Biochemist: The target is a tyrosine-type recombinase/integrase from Pseudomonadota.

Target sequence: MTTNTMQELSENFDYWSVSNPIGAKSGVDVIKAWIERTCSNSDNTLASYVKEIKRFLIFCDSKNIRFDHISANDINEYLGILFSPNQDWLKPKDGEPTAKTQILLKGLKRESVKYSQMVLNSFYSYIKEAGVIRSNPVALSTIIKVDTSYNITGKSLSFDAWDFLSSWLKHESLKSNNHHNRSKAVRDRWLMHLLYYTGARRSSISKINMACFSVEQKANRRVWVLNFLMKGNREHTVLLTEQLLNELKFYRTSIGLTELPSENEEHIPVVPAVKLKPNSILKATKPISDRGINYVIEESLKKAALECEDYFIAKELGNATPHTFRHTCATHWLNMGIDVVATQKHLGHKNLNTTMVYIRETDEHRLKEIDKLTKLLSERE

Starting minibinder: MIDFLSLKELFLFLLSFVDYPPPSKGKDPGDPSFNKVLIFILSVVEDFIKARKKRRDDDDDDDDDD

Structure prediction before any mutation:
Amino acid sequence: MTTNTMQELSENFDYWSVSNPIGAKSGVDVIKAWIERTCSNSDNTLASYVKEIKRFLIFCDSKNIRFDHISANDINEYLGILFSPNQDWLKPKDGEPTAKTQILLKGLKRESVKYSQMVLNSFYSYIKEAGVIRSNPVALSTIIKVDTSYNITGKSLSFDAWDFLSSWLKHESLKSNNHHNRSKAVRDRWLMHLLYYTGARRSSISKINMACFSVEQKANRRVWVLNFLMKGNREHTVLLTEQLLNELKFYRTSIGLTELPSENEEHIPVVPAVKLKPNSILKATKPISDRGINYVIEESLKKAALECEDYFIAKELGNATPHTFRHTCATHWLNMGIDVVATQKHLGHKNLNTTMVYIRETDEHRLKEIDKLTKLLSERE
Amino acid sequence: MIDFLSLKELFLFLLSFVDYPPPSKGKDPGDPSFNKVLIFILSVVEDFIKARKKRRDDDDDDDDDD
């Protein structure tokens, strides 16, 4: 180091006019000491802190502000971006990011913004005690209140976790990748949405072909249905929502088929296998196996969790299993107020007791049903 | 060797390369900053985490066949 370089380092450490209790020569030495102190017992803690600190440093770099010159107003701005990211911070709808700041799919939950603030507070509290700064800017930042404990059971995904996973799958399928990677991402998007909207078991999905889709007359309407066999060779019919029908159209168009199934498609699996061989072109002629479905679900959950900037959503996805999707469909339908009998029929439950495990009755729900009845009785006039 | 390193050890090893002197005349607006160097190191650690992490299901799918 030259004499001028030593002077620059001294000027960058105004805090050293007080003390330097860890003997740091630079800001890097302080960061090293903080990591050694806080992450000694947990690789999961280190992984979480790396994600949080990296995102924050990207913010600091976007402002051309060194991390040791950050103010409480800068912290409040950063936290505000996490709640409601602008276009500079959102991933593009398709294609690759054009800036390092484009890392968020959507705003973070309040609980996860609080977690991010707490990680930053740990860092800034340490560098204050180390003499790098005179005051902790996070301690002077906005107070974030969390009303209830966030509890992750692992039985089903929350709406927010499913919304993130769905958005992530769609984003992956629209990236400008080579043809093989895009075909796999499109297949994985289709499989995961099919499982969510049908609640079907992997064994049922692995046995069906595109001829299992058809149009049927139900209650004087023509609706798209999916017919498949459940355990014990029980026949089951799922009525397609508009959302699932749109995913079917997207998938079929993406692989060069017509938007909707037609006659004589028994040779086209609903979900094809993807062979991972060097220089292989995707062949969509064989159905995916049960093990293949399990692998896709596990890989998608793992990758989505690792790429999720929301700490609590990432934990939900990391704890989720293939079993989770069957429970998630029923739970979401009932929480949205769908009739329990309709939910039972959609899932193919033999008796009502199986569906009843998902039911929660509240006064809010009862009042909503009375309001619906009042409207219907009024309309009969 | 890579399989033997803890995430902490990898991070500390990568940080040892940051001890290179900063560019002279550090007032240049295009000058490398601690932010950029740290972002790079954290990106390498994050990529290593992604490469090592595995998730195993512990549920039995047969329990749902009722």
């Amino acid at each position: 180091m030259t004499t001028n370089t030593m002077q620059e380092l001294s000027e960058n450490f105004d805090y050293w006019s007080v003390s330097n209790p860890i003997g740091a020569k630079s800001g890097v030495d302080v960061i090293k000491a903080w990591i050694e102190r806080t992450c000694s017992n947990s690789d999961n803690t280190l992984a979480s802190y790396v994600k949080e600190i990296k995102r924050f440093l990207i913010f600091c770099d976007s402002k051309n502000i060194r991390f040791d010159h950050i103010s409480a107003n800068d912290i409040n701005e950063y936290l505000g971006i996490l709640f409601s990211p602008n276009q500079d911070w959102l991933k593009p709808k398709d294609g690759e990011p054009t800036a390092k700041t484009q890392i968020l799919l959507k705003g973070l939950k309040r609980e996860s913004v609080k977690y991010s603030q707490m990680v930053l507070n740990s860092f800034y509290s340490y560098i204050k005690e180390a003499g790098v700064i005179r005051s902790n800017p996070v301690a002077l930042s906005t107070i974030i209140k969390v009303d209830t404990s966030y509890n992750i059971t692992g039985k089903s995904l929350s709406f927010d976790a499913w919304d993130f996973l769905s958005s992530w799958l769609k984003h992956e399928s629209l990236k400008s990748n080579n043809h093989h990677n895009r075909s796999k991402a499109v297949r994985d998007r289709w499989l995961m949405h099919l499982l969510y909207y049908t609640g079907a078991r992997r064994s049922s999905i692995s046995k069906i072909n595109m001829a299992c889709f058809s149009v049927e007359q139900k209650a004087n309407r023509r609706v798209w249905v999916l017919n498949f066999l459940m355990k014990g060779n029980r026949e089951h019919t799922v009525l397609l929502t508009e959302q699932l029908l749109n995913e079917l159209k997207f998938y079929r168009t993406s692989i060069g088929l017509t938007e909707l199934p037609s006659e004589n498609e028994e040779h086209i699996p609903v979900v094809p296998a993807v062979k991972l061989k060097p220089n292989s072109i995707l062949k969509a002629t064989k159905p995916i196996s049960d093990r293949g479905i399990n692998y896709v679900i596990e890989e998608s959950l793992k990758k989505a969790a690792l790429e999720c900037e929301d700490y609590f959503i990432a934990k939900e996805l990391g704890n989720a299993t293939p079993h989770t999707f069957r429970h998630t469909c029923a739970t979401h339908w009932l929480n949205m107020g769908i009739d329990v009998v309709a939910t039972q029929k959609h899932l193919g439950h033999k008796n009502l007791n199986t569906t009843m495990v998902y039911i929660r009755e509240t006064d809010e729900h009862r009042l909503k049903e009375i309001d619906k009845l009042t409207k219907l009785l009024s309309e009969r006039e | 060797m890579i399989d033997f390193l803890s995430l902490k050890e990898l991070f500390l090893f990568l940080l040892s390369f940051v001890d290179y002197p900063p560019p002279s005349k550090g007032k240049d607006p295009g000058d490398p900053s601690f932010n950029k160097v740290l972002i790079f190191i954290l990106s390498v650690v994050e990529d290593f985490i992604k490469a090592r992490k595995k998730r195993r299901d512990d549920d039995d799918d047969d329990d749902d066949d009722d």

Structural biologist: Every structure and binding effect we discuss is predicted, not measured.

Biochemist: Is asparagine in place of the binder's loop residue Asp58 deleterious to binding?

Structural biologist: The starting binder has no reliable pose, so Asp58's contacts are unknown. The replacement is predicted to be neutral. The pose stays uncertain, and the starting design remains our baseline.

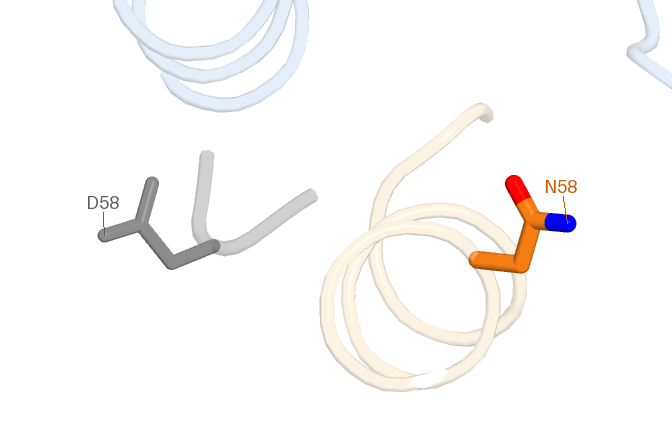
Asparagine (orange) in place of Asp58 (gray, overlaid on the new pose), with no target residue (blue in other close-ups) near enough to draw. Here and below, any dashes link polar atoms that lie close in one sampled model; some don't hold up in repeat predictions, and the text doesn't count them.

Biochemist: Is binding better with phenylalanine in place of the binder's Leu7, in helix 1, and isoleucine in place of Leu42, in helix 2, or not?

Structural biologist: Neither leucine has assignable contacts. Predicted binding is about unchanged, and with the pose still unsettled, the baseline stays.

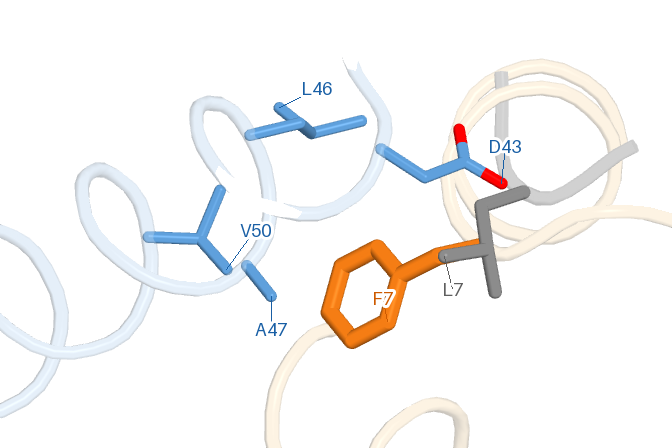
Phenylalanine in place of Leu7, near target Asp43, Leu46, Ala47 and Val50.

Biochemist: Explain what glutamine in place of Asn35, in the binder's helix 2, does to binding.

Structural biologist: Asn35's partners are likewise unknown. The replacement enhances predicted binding, making this candidate the baseline. Gln35 hydrogen-bonds to the backbone of target Ile65 and Phe67 and rests against Phe67. Its extra methylene probably lets the amide reach that backbone.

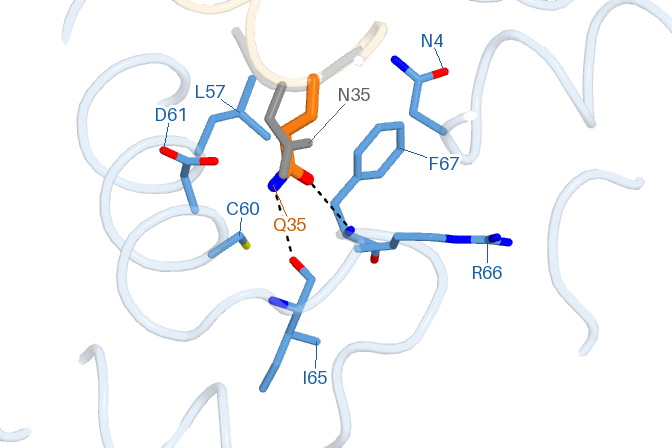
Glutamine in place of Asn35, near target Leu57, Ile65, Arg66 and Phe67.

Biochemist: Are phenylalanine in place of Tyr20 and serine in place of Asp31 likely to strengthen binding? Both sit in the binder's loop without lasting target contacts.

Structural biologist: No, they are predicted to be neutral, so neither is kept. The pose shifts, but Phe20 only grazes target Ser26 and Val28, and Ser31 grazes target Arg66, probably too lightly to matter.

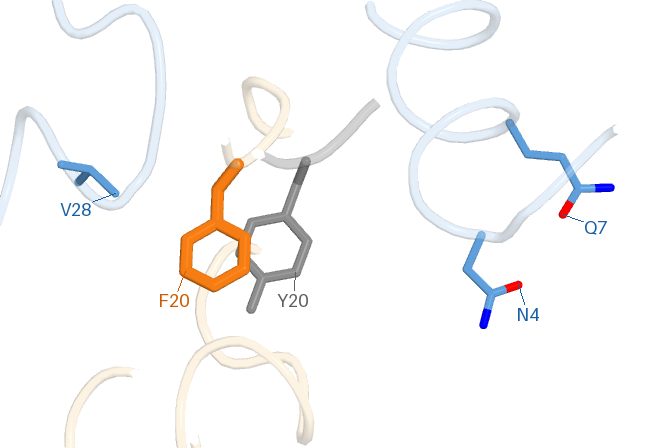
Phenylalanine in place of Tyr20, near target Asn4, Gln7 and Val28.

Biochemist: In the binder's tail, Asp65 brushes target Ser289. Is asparagine in its place deleterious?

Structural biologist: No, it is modelled as neutral, and the baseline stands. The pose moves and Asn65 finds no stable partner, suggesting this charge matters little.

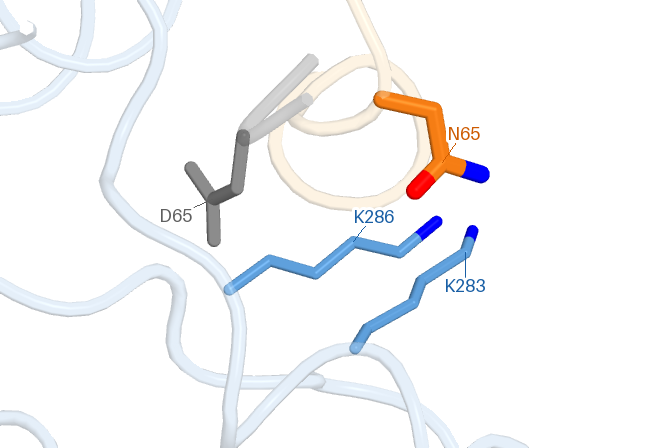
Asparagine in place of Asp65, overlaid on the new pose, near target Lys283 and Lys286.

Biochemist: Is binding better with leucine in place of the binder's Lys8 and phenylalanine in place of Gly30, or not?

Structural biologist: Lys8, in helix 1, touches target Ile35, forms a salt bridge with Glu36 and hydrogen-bonds to Ser40's backbone, while the binder's loop residue Gly30 has no regular partner. Predicted binding is far better, and both replacements join the baseline.

Leu8 simply lies against target Ser40, whereas Phe30 nestles among target Gly27, Ile31, Phe67, Asp68 and Val132. Burying a ring in that largely hydrophobic patch plausibly helps, though neither replacement is assessed alone.

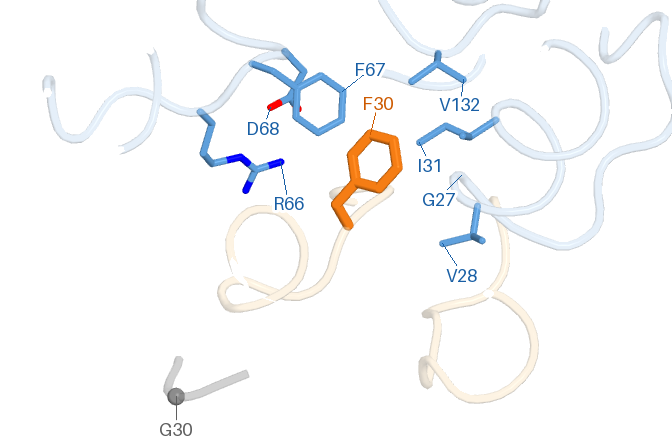
Phenylalanine in place of Gly30, overlaid on the new pose, near target Gly27, Ile31, Phe67, Asp68 and Val132.

Biochemist: The binder's Leu15, in helix 1, contacts target Lys32, while its Lys53, in helix 2, holds nothing steadily. Explain what phenylalanine in place of Leu15 and methionine in place of Lys53 do.

Structural biologist: Together they impair predicted binding and are dropped. Phe15 adds target Val28 and Ile31, and Met53 meets target Glu299, Lys302, Lys303 and Leu306. The binder's Phe30 loses Ile31, so the two rings may compete for room.

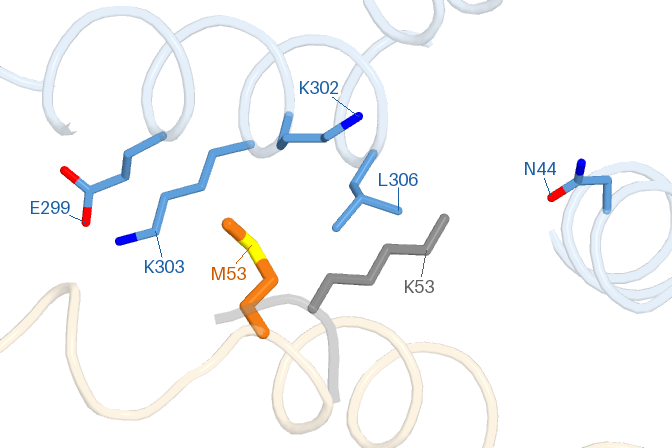
Methionine in place of Lys53, near target Asn44, Glu299, Lys302, Lys303 and Leu306.

Biochemist: Are lysine in place of the binder's Pro21, serine in place of Val45 and threonine in place of Asp63 likely to strengthen binding?

Structural biologist: Pro21, in the loop, skims target Lys25 and Ser26; Val45, in helix 2, sits against target Val50; and Asp63, in the tail, grazes target Arg291. The prediction is weaker binding, so the baseline holds.

In a shifted pose, Lys21 has no lasting contact, Ser45 hardly reaches Val50, and Thr63 meets target Tyr295. Losing valine's hydrophobic contact or proline's rigidity could be responsible.

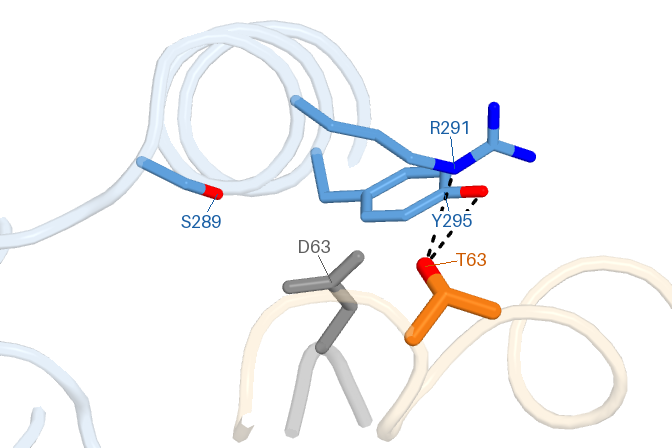
Threonine in place of Asp63, near target Ser289, Arg291 and Tyr295.

Biochemist: Is phenylalanine in place of the binder's Leu15, which touches target Lys32, deleterious by itself?

Structural biologist: Yes, it is predicted to be deleterious, so leucine stays. The ring again spans target Val28, Ile31 and Lys32, and the binder's Phe30 again loses Ile31. I infer that its bulk disturbs the neighbouring fit despite the added contacts.

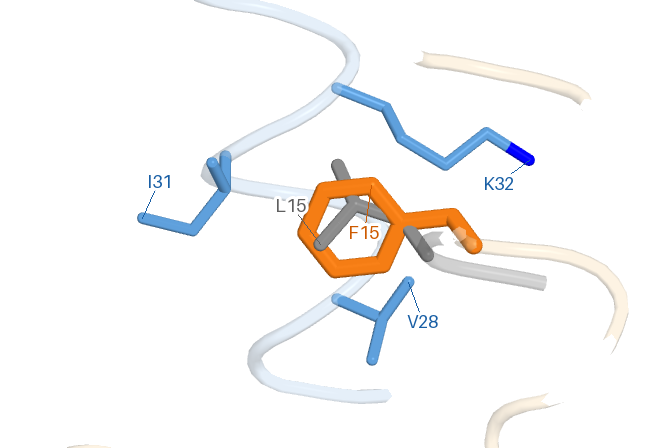
Phenylalanine in place of Leu15, near target Val28, Ile31 and Lys32.

Biochemist: Is binding better with threonine in place of the binder's Phe11, isoleucine in place of Arg56 and glutamate in place of Asp59, or not?

Structural biologist: Phe11, in helix 1, contacts target Ile35 and Leu46. In the tail, Arg56 has no consistent partner and Asp59 brushes target Tyr295. Predicted binding is better, and this candidate becomes the baseline.

Thr11 keeps both contacts, while Ile56 and Glu59 engage nothing steadily. The pose shifts, bringing the binder's Val18 against target Val28 and its Asp19 into a hydrogen bond with Val28's backbone. The smaller threonine may let the helix settle, but its effect isn't isolated. Phe30 loses target Ile31 here too, so that loss alone needn't be decisive.

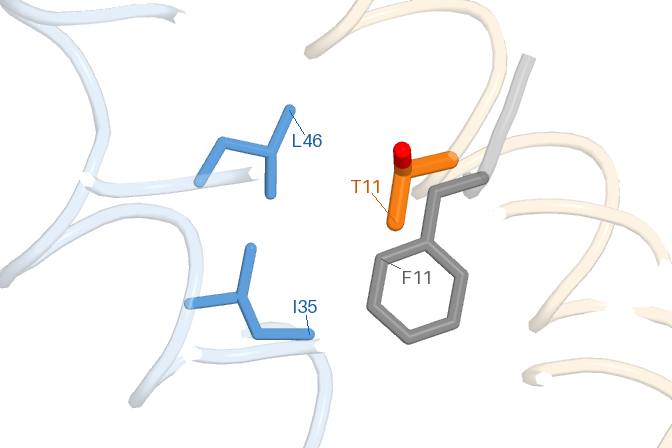
Threonine in place of Phe11, near target Ile35 and Leu46.

Biochemist: In the binder's helix 1, Leu15 now touches target Val28 and Lys32, and its neighbour Ser16 hydrogen-bonds to that lysine. Explain what phenylalanine in place of Leu15 and aspartate in place of Ser16 do.

Structural biologist: They impair computed binding and aren't kept. Phe15 adds target Ile31 and Ile35, and Asp16 forms a salt bridge with Lys32. However, the binder moves: Thr11 leaves target Leu46, and Val18 and Asp19 lose their new links to target Val28. The ring may again be responsible; aspartate's own effect is unknown.

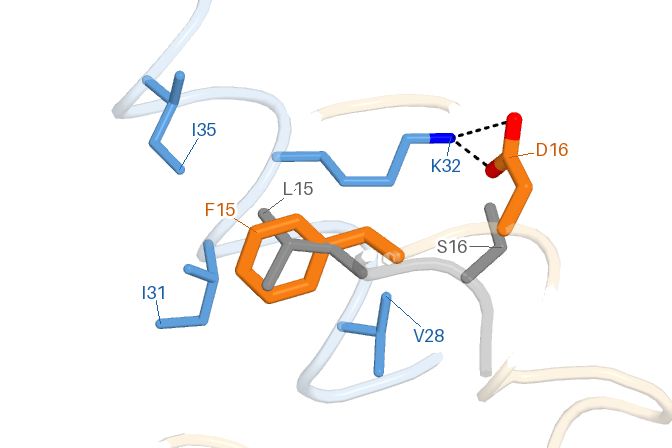
Phenylalanine in place of Leu15 and aspartate in place of Ser16, near target Val28, Ile31, Lys32 and Ile35.

Biochemist: The binder's Leu12, in helix 1, lies against target Lys32, and its loop residue Pro29 against target Tyr15 and Trp16. Is tyrosine in place of each likely to strengthen binding?

Structural biologist: No, the pair is expected to weaken it greatly, so the baseline stays. Tyr12 retains Lys32. Tyr29 keeps Trp16 but trades Tyr15 for target Ser26, Gly27 and a hydrogen bond to Lys25's backbone. The shifted binder again loses Thr11's contact with Leu46 and Asp19's bond to Val28. Proline may be needed to shape the loop, although either tyrosine could contribute.

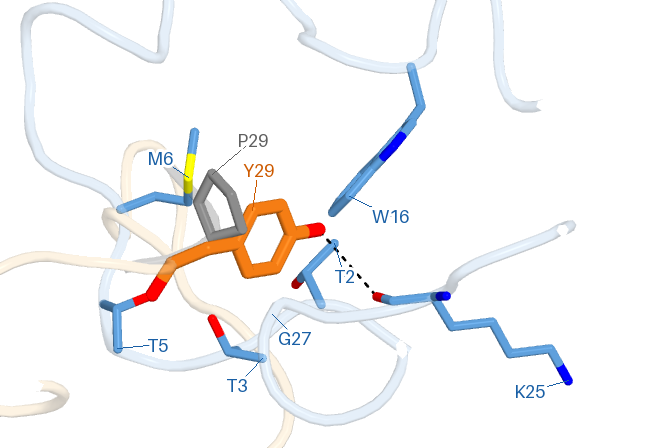
Tyrosine in place of Pro29, near target Met6, Trp16, Lys25 and Gly27.

Biochemist: Are proline in place of the binder's Leu7 and phenylalanine in place of Leu15 deleterious? The first leucine touches target Asp43 and Leu46, the second Val28 and Lys32.

Structural biologist: Yes, they are predicted to be severely deleterious. Pro7 keeps only Asp43, while Phe15 adds target Ile31 and Ile35. As the binder shifts, Thr11 also loses Leu46, and Asp19 loses its hydrogen bonds to target Ser26 and Val28. Proline may distort helix 1, compounding the ring's poor fit.

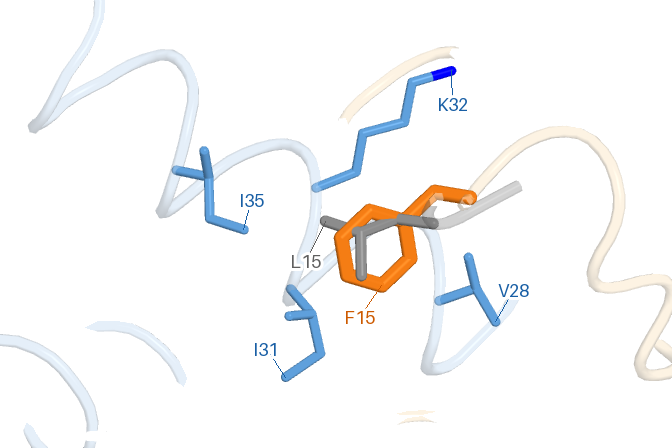
Phenylalanine in place of Leu15, near target Val28, Ile31, Lys32 and Ile35.

Biochemist: Which candidate is best overall?

Structural biologist: The one carrying Leu8, Thr11, Phe30, Gln35, Ile56 and Glu59. It has a confidently modelled interface and is predicted to bind far better than the start.

Its sequence: MIDFLSLLELTLFLLSFVDYPPPSKGKDPFDPSFQKVLIFILSVVEDFIKARKKRIDDEDDDDDDD

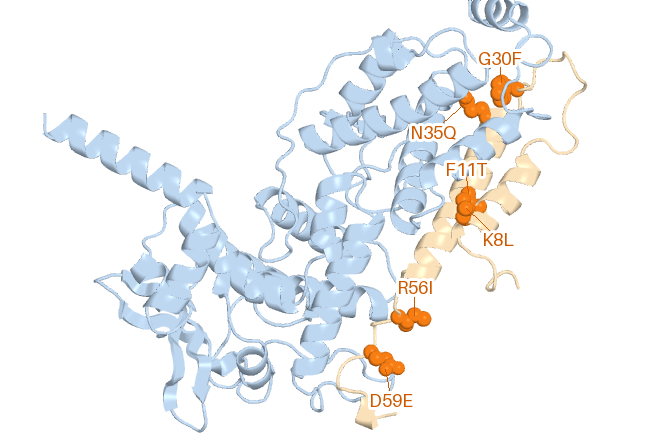
The final complex, with the target pale blue, the binder pale orange and side chains differing from the start as orange spheres.

Biochemist: What does this target want from a binder?

Structural biologist: The predictions favor glutamine at binder position 35, reaching the backbone of target Ile65 and Phe67. They also favor an aromatic ring at 30 beside Phe67 and Val132, leucine at 8 and a compact residue at 11, though those come from combined replacements.

Aliphatic side chains carry much of the remaining interface: binder positions 7, 12, 15 and 18 cover target Leu46, Lys32 and Val28, while 38, 39, 42 and 45 cover Ile31, Leu57, Ile58 and Val50. The binder's Asp19 hydrogen-bonds to target Ser26 through Val28, and its Asp28, Lys36 and Glu46 form salt bridges with target Arg66, Asp61 and Lys54, respectively.

The predictions disfavor phenylalanine at 15 and, less conclusively, proline at 7, tyrosines at 12 and 29, and giving up Pro21 or Val45. They favor preserving the fit of helix 1 and the following loop over simply adding contacts with bigger side chains.